Nanobody mutations at the surface of a bacterial N-acetyltransferase

The starting design is a nanobody (VHH) with this sequence: QLQLVESGGGLVQAGGSLRLSCTASGSALVMGWFRQGPGKEREFVAVINLNNGNTYYVDSVKGRFTISRDNAKNTLYLQMNSLKSEDTAVYYCAASHSLLFLASYWGKGTRVTVSS

Its target is a bacterial N-acetyltransferase, or one domain of it: MIRVVQKTDITKVADIWLDTNIKAHNFISAQYWESNYEMVKEMLLQAEVYVCESNGEIQGFIGLNGDYIEGIFVCDRLQSQGIGKLLLDFVKESRTQLSLNVYQKNTRAIHFYQREGFEIQNEGLDEATGEKDYVMTWR

This is the structural model for those sequences.
Amino acid sequence: MIRVVQKTDITKVADIWLDTNIKAHNFISAQYWESNYEMVKEMLLQAEVYVCESNGEIQGFIGLNGDYIEGIFVCDRLQSQGIGKLLLDFVKESRTQLSLNVYQKNTRAIHFYQREGFEIQNEGLDEATGEKDYVMTWR
Amino acid sequence: QLQLVESGGGLVQAGGSLRLSCTASGSALVMGWFRQGPGKEREFVAVINLNNGNTYYVDSVKGRFTISRDNAKNTLYLQMNSLKSEDTAVYYCAASHSLLFLASYWGKGTRVTVSS
């Protein structure tokens, strides 16, 4: 079931954010993500967030700001079960276009977004980490 | 690279007021204030989402501190009223281009000392 996030979910959602970023981005130190955890937890209260929940368990979430995807985050043990696609398809129903940033070294995420109809538009540099990224768009 | 420069820190008596400023060299989606007291970890104080204007505060400062922005000057403010000794800290301005995809930028900080 996909639903709007509730305030009582925020700690679990932030934990998913932390765990998935550490595991997906081994080219960035875990300390980078850990040091930003409290800031992100506060930002989750202000983002448009939908969770995928089953049997009282939050399996993943998508965060948005307008037509910008802040990210899609799925619990590690539940990855490759189509949860990311479910979340993305849900938000596509109310949008005519979407955009996002993704690190170039995160090839799994790039492949997922390309499969879901996104195209690379631009390259850039994430100054905070020194890592190259892409801007990807869907229409 | 986004550059952030804080000013307005100083020595103030308890019960007094102070206004901090942070000038940004470019645009951001979200800006906020954090602080680090002696021997403590950096903690969240206040944040504003520049896209929709929503603000959030840590409970200990609600009703006393107000975050605001002057778009024409690209400047973030923190109005601090009814100051307490526990508000003594180095105050840091922070900014990001996204809510969850981090590109966080931090200023060097400005010191606030509240004397009893």

Numbering runs sequentially along each chain, without an antibody scheme. Every structure and binding outcome here comes from computation rather than experiment.

The binder's Leu99 and Leu100 lie against a target patch that includes Met43, Leu44 and Ala47, and their backbones hydrogen-bond to target Glu70. Binder Leu102 meets target Tyr32 and Trp33, while binder Phe34, Phe44, Val47 and Tyr56 line the target's helical stretch from Met39 to Gln46. This is the first working design.

1. How do leucine 100 to histidine and phenylalanine 101 to asparagine affect this binder? Result: The variant is predicted to underperform the working design. It cannot be placed reliably on the target, so its contacts are unknown. Polar histidine may be a poor substitute for leucine against target Leu44 and Phe73, but neither mutation is tested alone.

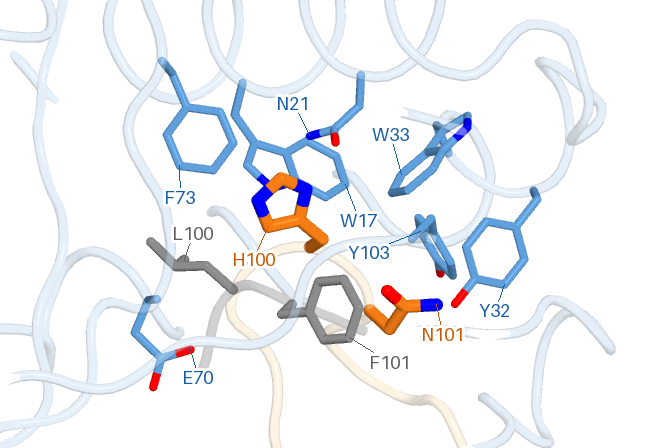
Leucine 100 to histidine and phenylalanine 101 to asparagine, overlaid on the earlier pose near target Glu70 and Phe73, with old side chains gray, new ones orange and target residues blue. Each close-up shows one of several predicted models, with close polar atoms joined by dashes; the discussion ignores those that don't recur across predictions.

2. Would one anticipate weaker predicted binding from alanine 103 to methionine? Result: No, comparable binding is expected, and the working design stands. Alanine only grazes the target, whereas methionine reaches target Met39. The pose shifts, adding contacts but separating binder Leu99 from target Met43, so gains and losses may cancel.

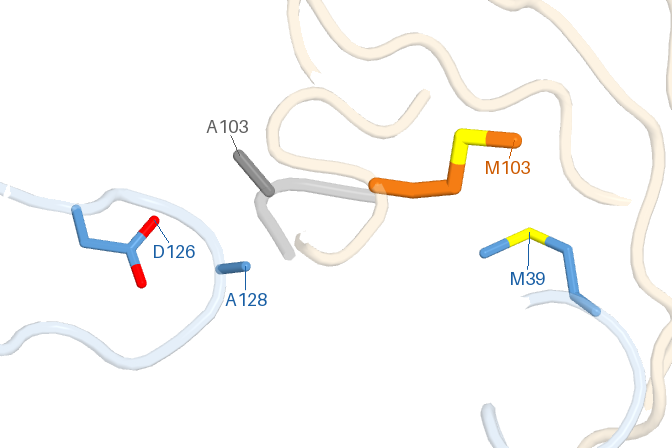
Alanine 103 to methionine, with target Met39, Asp126 and Ala128.

3. Can phenylalanine 101 to asparagine with leucine 102 to proline be regarded as beneficial? Result: Yes, the pair is predicted to help, and both are carried forward. Binder position 101 remains peripheral, while Pro102 nestles against target Trp17, Tyr32, Trp33 and Asn36 in a shifted pose. Its rigid ring plausibly suits these aromatic neighbors, though this round cannot separate the mutations.

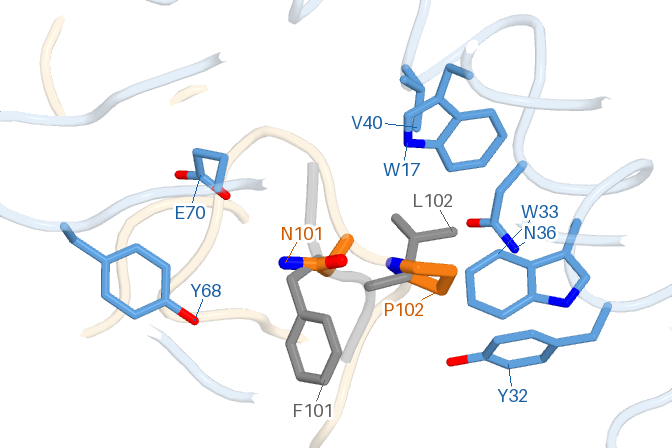
Leucine 102 to proline and phenylalanine 101 to asparagine, with target Trp17, Tyr32, Trp33 and Glu70.

4. Do leucine 29 to serine and leucine 100 to methionine reduce modelled affinity? Result: Yes, predicted affinity decreases. Binder Ser29 gains a hydrogen bond to target Asn65, and Met100 trades target Met43 and Ala47 for Phe61, Gly63 and Phe73. Branched leucine may fit the helical patch better than flexible methionine.

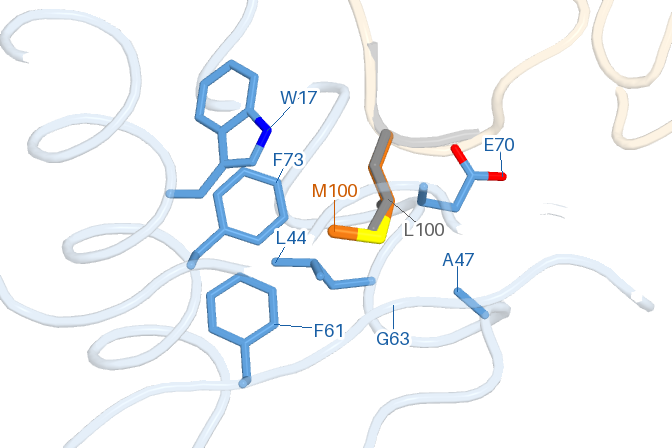
Leucine 100 to methionine, with target Leu44, Ala47, Phe61 and Phe73.

5. How does asparagine 49 to threonine compare with the working design? Result: It is predicted to roughly match it and is not kept. Binder residue 49 exchanges a hydrogen bond to target Gln46 for packing against Met43. Binder Tyr56 now bonds to that glutamine, which may compensate.

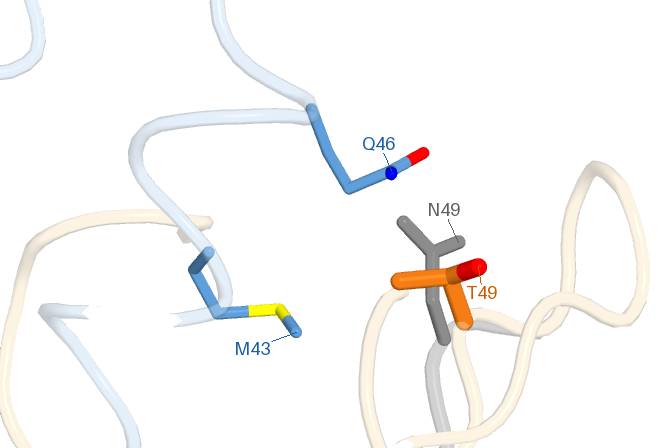
Asparagine 49 to threonine, with target Met43 and Gln46.

6. Would one anticipate weaker predicted binding from leucine 29 to phenylalanine with asparagine 54 to aspartate? Result: Yes, weaker binding is expected. Binder residue 29 still only brushes target Asn65. Charged Asp54 largely withdraws from target Gln46, and binder Asn49 loses its hydrogen bond there, which may account for the decline.

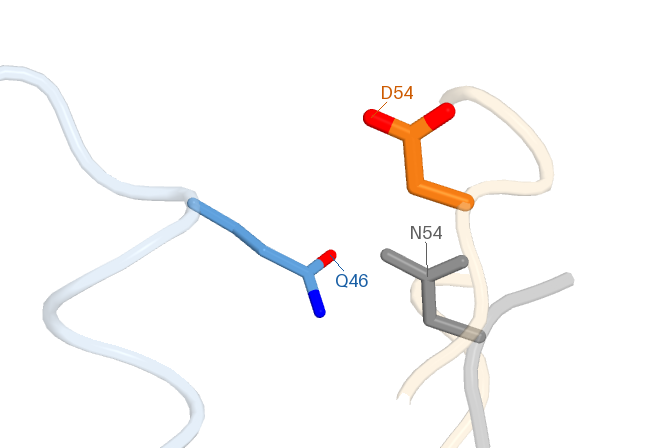
Asparagine 54 to aspartate, with target Gln46.

7. Can valine 47 to alanine with alanine 103 to lysine be considered helpful? Result: No, the pair is computed to be detrimental. Binder Lys103 gains a salt bridge to target Asp133, but Ala47 gives up valine's packing against target Met39 and Met43. The lost hydrophobic contact may outweigh the new charge pair.

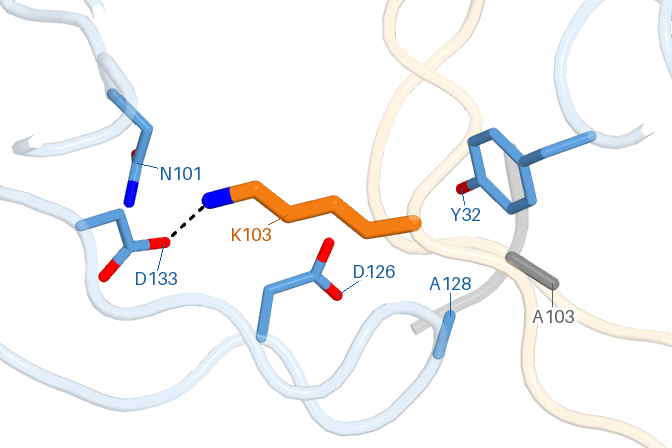
Alanine 103 to lysine, with target Asp126 and Asp133.

8. Does alanine 103 to methionine reduce predicted affinity in the current working design? Result: No, modelled affinity increases, and the mutation is kept. Where alanine made only glancing contact, binder Met103 rests on target Met39 and forms a backbone hydrogen bond to target Asn36. The same mutation is neutral in round 2, suggesting that the round 3 changes position the loop to benefit from it.

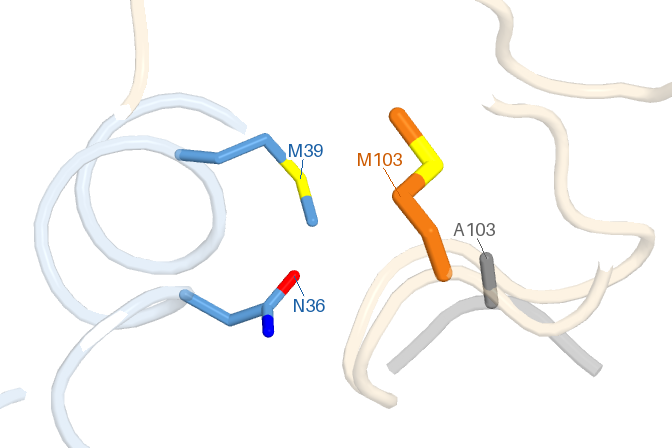
Alanine 103 to methionine, with target Asn36 and Met39.

9. How do asparagine 49 to serine and proline 102 to leucine affect the binder? Result: The variant is predicted to fall far below the working design. No dependable pose emerges. Binder Asn49's hydrogen bond to target Gln46 and proline's fit among the aromatic rings are both at stake, so the cause is unresolved.

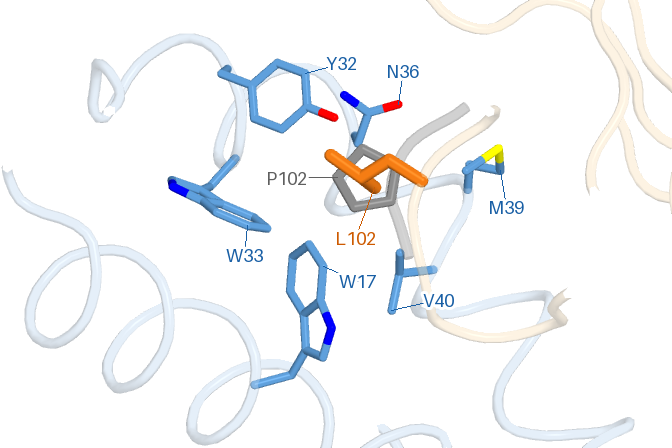
Proline 102 to leucine, with target Trp17, Tyr32, Trp33 and Asn36.

10. Would one anticipate weaker predicted binding from tyrosine 56 to alanine with leucine 99 to glutamine? Result: No, much better binding is expected, and both join the working design. Both positions keep their target partners, so their own contacts do not explain the gain. Elsewhere, binder Phe34 meets target Met39, binder Phe44 meets target Glu38, and the binder's Thr55 backbone bonds to target Gln46, although binder Asn52 and Leu100 lose hydrogen bonds. A smaller residue 56 may let the surfaces settle together.

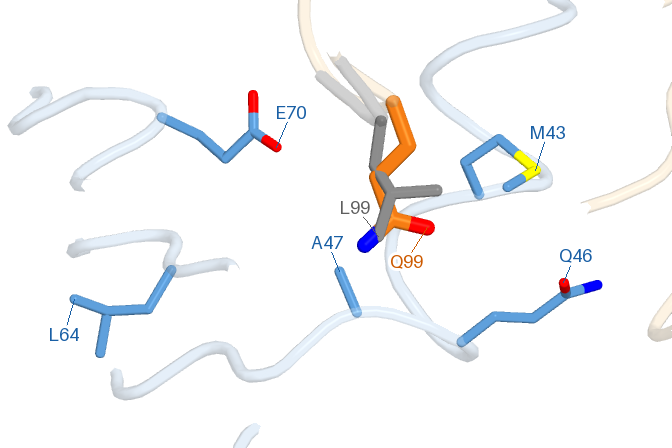
Leucine 99 to glutamine, with target Met43, Ala47 and Glu70.

11. Can proline 102 to phenylalanine be regarded as beneficial? Result: No, it is predicted to be strongly detrimental. The larger ring reaches target Tyr103 and Asp126 but leaves target Asn36, to which binder Met103 also loses its backbone bond. Proline may hold the loop in the shape that bond requires.

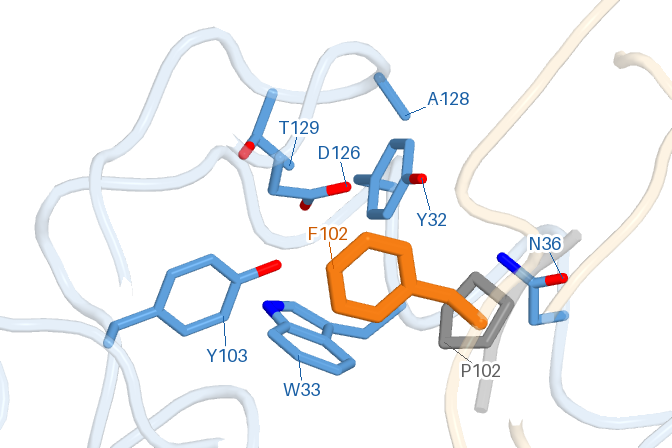
Proline 102 to phenylalanine, with target Tyr32, Trp33, Asn36 and Tyr103.

12. Do proline 102 to glutamine and serine 104 to tyrosine reduce predicted affinity? Result: Yes, computed affinity drops sharply. Binder Tyr104 adds packing and a backbone hydrogen bond at target Ala128. However, binder residue 102 loses its packing with target Asn36, and Met103 its bond there, again suggesting that proline is hard to replace.

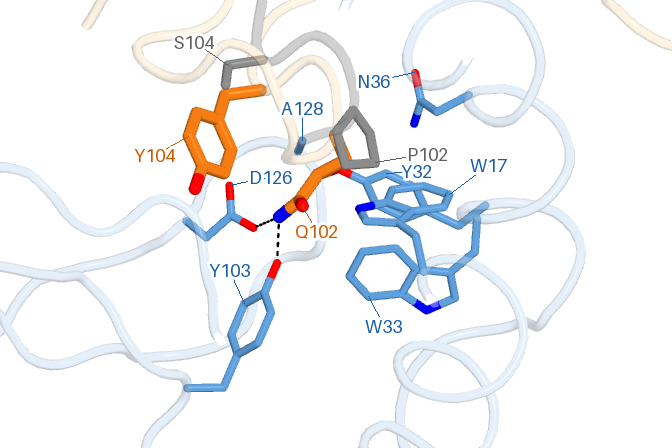
Proline 102 to glutamine and serine 104 to tyrosine, with target Tyr32, Asn36 and Ala128.

13. How do alanine 56 to lysine and serine 104 to aspartate affect the binder? Result: The variant is predicted to underperform the working design by a wide margin. Binder Lys56 still contacts target Glu42, but binder Thr55 loses its bond to target Gln46. Binder Asp104 also brings negative charge near target Asp126. Bulk, repulsion or both could be responsible.

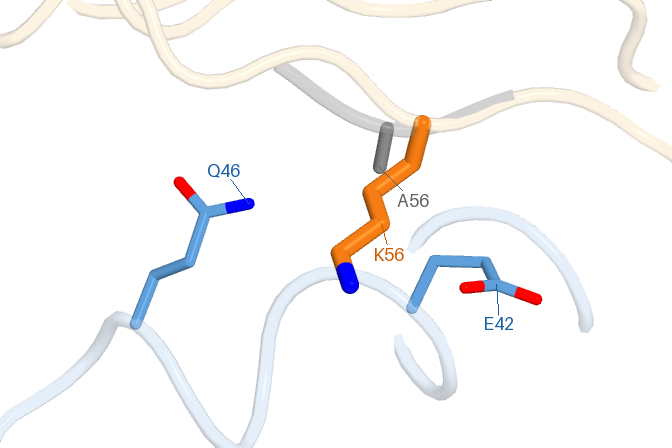
Alanine 56 to lysine, with target Glu42 and Gln46.

14. Would one anticipate weaker predicted binding from valine 47 to phenylalanine with alanine 56 to leucine? Result: Yes, binding is expected to be much weaker. Binder Phe47 trades target Met43 for Glu42, binder Leu56 moves to target Glu38, and binder Thr55 again loses its bond. The larger side chains may prevent close seating on the helix.

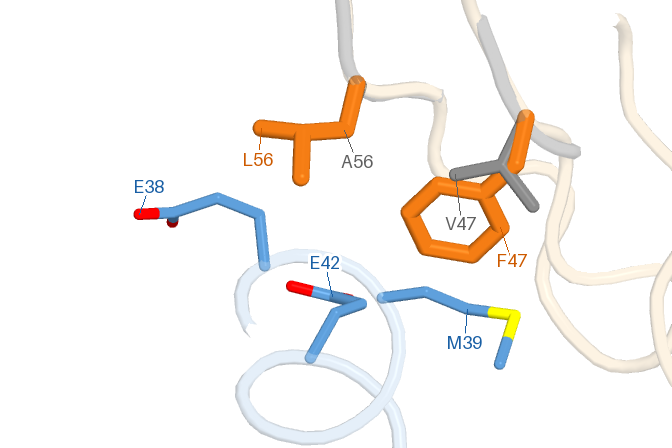
Valine 47 to phenylalanine and alanine 56 to leucine near target Glu38, Met39 and Glu42, with the old binder overlaid on the new pose.

15. Can glutamine 99 to leucine with leucine 100 to phenylalanine be considered helpful? Result: No, the predicted harm is large. Binder residue 99 leaves target Met43, and Phe100 spreads onto target Trp17, Phe61 and Phe73. Binder Thr55 loses its bond to target Gln46, so accommodating the ring may disturb the fit elsewhere.

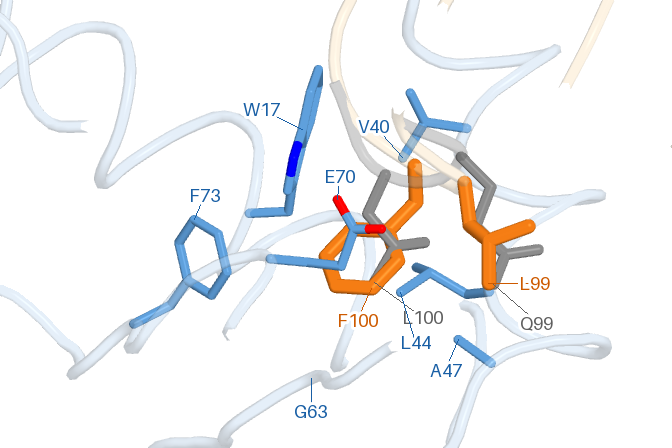
Leucine 100 to phenylalanine and glutamine 99 to leucine, with target Trp17, Leu44, Ala47 and Phe73.

16. Does proline 102 to methionine reduce modelled affinity? Result: Yes, predicted affinity falls steeply. Methionine retains proline's contacts with target Tyr32, Trp33 and Asn36, yet binder Met103 loses its backbone bond to that asparagine. This suggests that proline contributes backbone shape as well as packing.

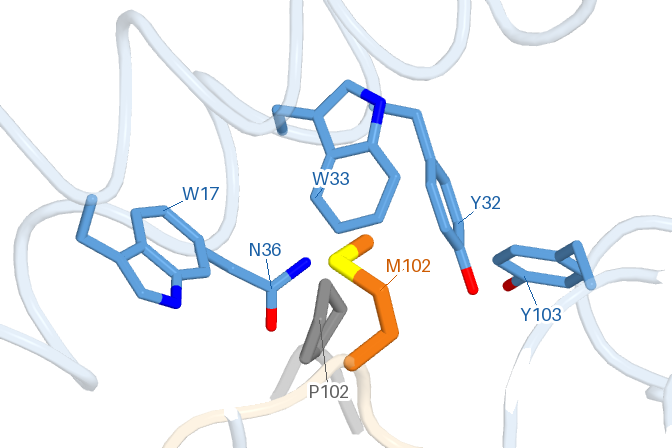
Proline 102 to methionine, with target Tyr32, Trp33 and Asn36.

17. How does methionine 103 to tyrosine compare with the working design? Result: It is predicted to perform far worse. Tyrosine still lies against target Met39, but the backbone bond to target Asn36 disappears, and binder Phe44, Val47 and Ala56 lose helix contacts. The stiff ring may push that face away.

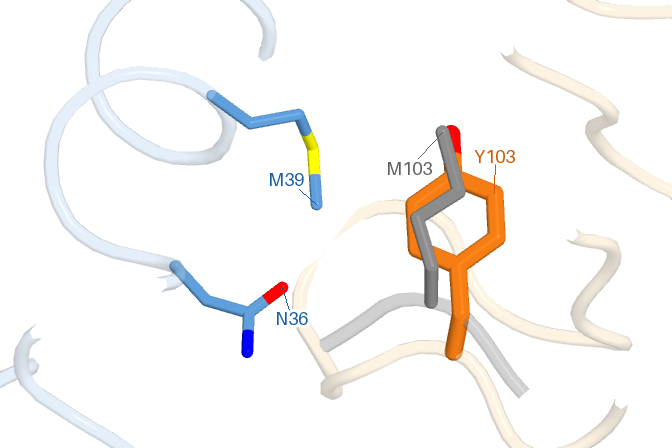
Methionine 103 to tyrosine, with target Asn36 and Met39.

The best design overall comes from round 10 and is predicted to bind far better than the start. It carries Ala56, Gln99, Asn101, Pro102 and Met103: QLQLVESGGGLVQAGGSLRLSCTASGSALVMGWFRQGPGKEREFVAVINLNNGNTAYVDSVKGRFTISRDNAKNTLYLQMNSLKSEDTAVYYCAASHSQLNPMSYWGKGTRVTVSS

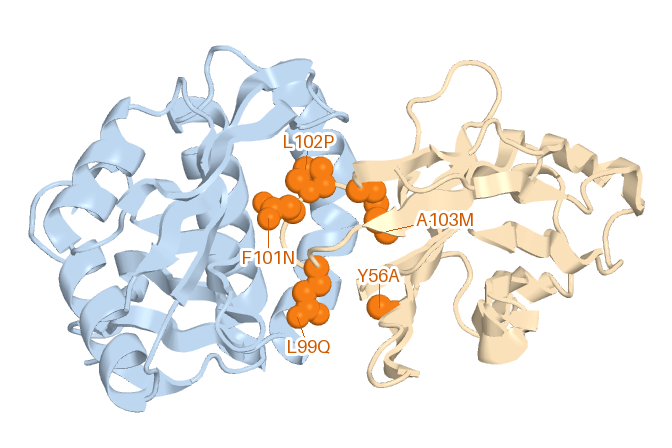
The final complex, with the target pale blue, the binder pale orange and side chains that differ from the start as orange spheres.

Against this target, the predictions favor an interface built around binder residues 99 to 103. They prefer rigid proline at 102 against target Tyr32 and Trp33, and flexible, hydrophobic methionine at 103 against target Met39, with its backbone bonded to target Asn36. Single mutations support both choices.

Less directly, paired mutations favor binder leucine at 100 against target Met43, Leu44 and Ala47, and glutamine at 99 with its backbone bonded to target Glu70. Along the helix, they favor compact valine at binder position 47 and small alanine at 56, with the neighboring Thr55 backbone bonded to target Gln46.

The predictions discourage replacing binder Pro102, placing aromatic bulk at 47, 100 or 103, enlarging 56, and possibly shrinking 47 or adding negative charge near target Asp126. Extra contacts appear to be worth little when they cost the binder its backbone bonds to target Asn36 or Gln46.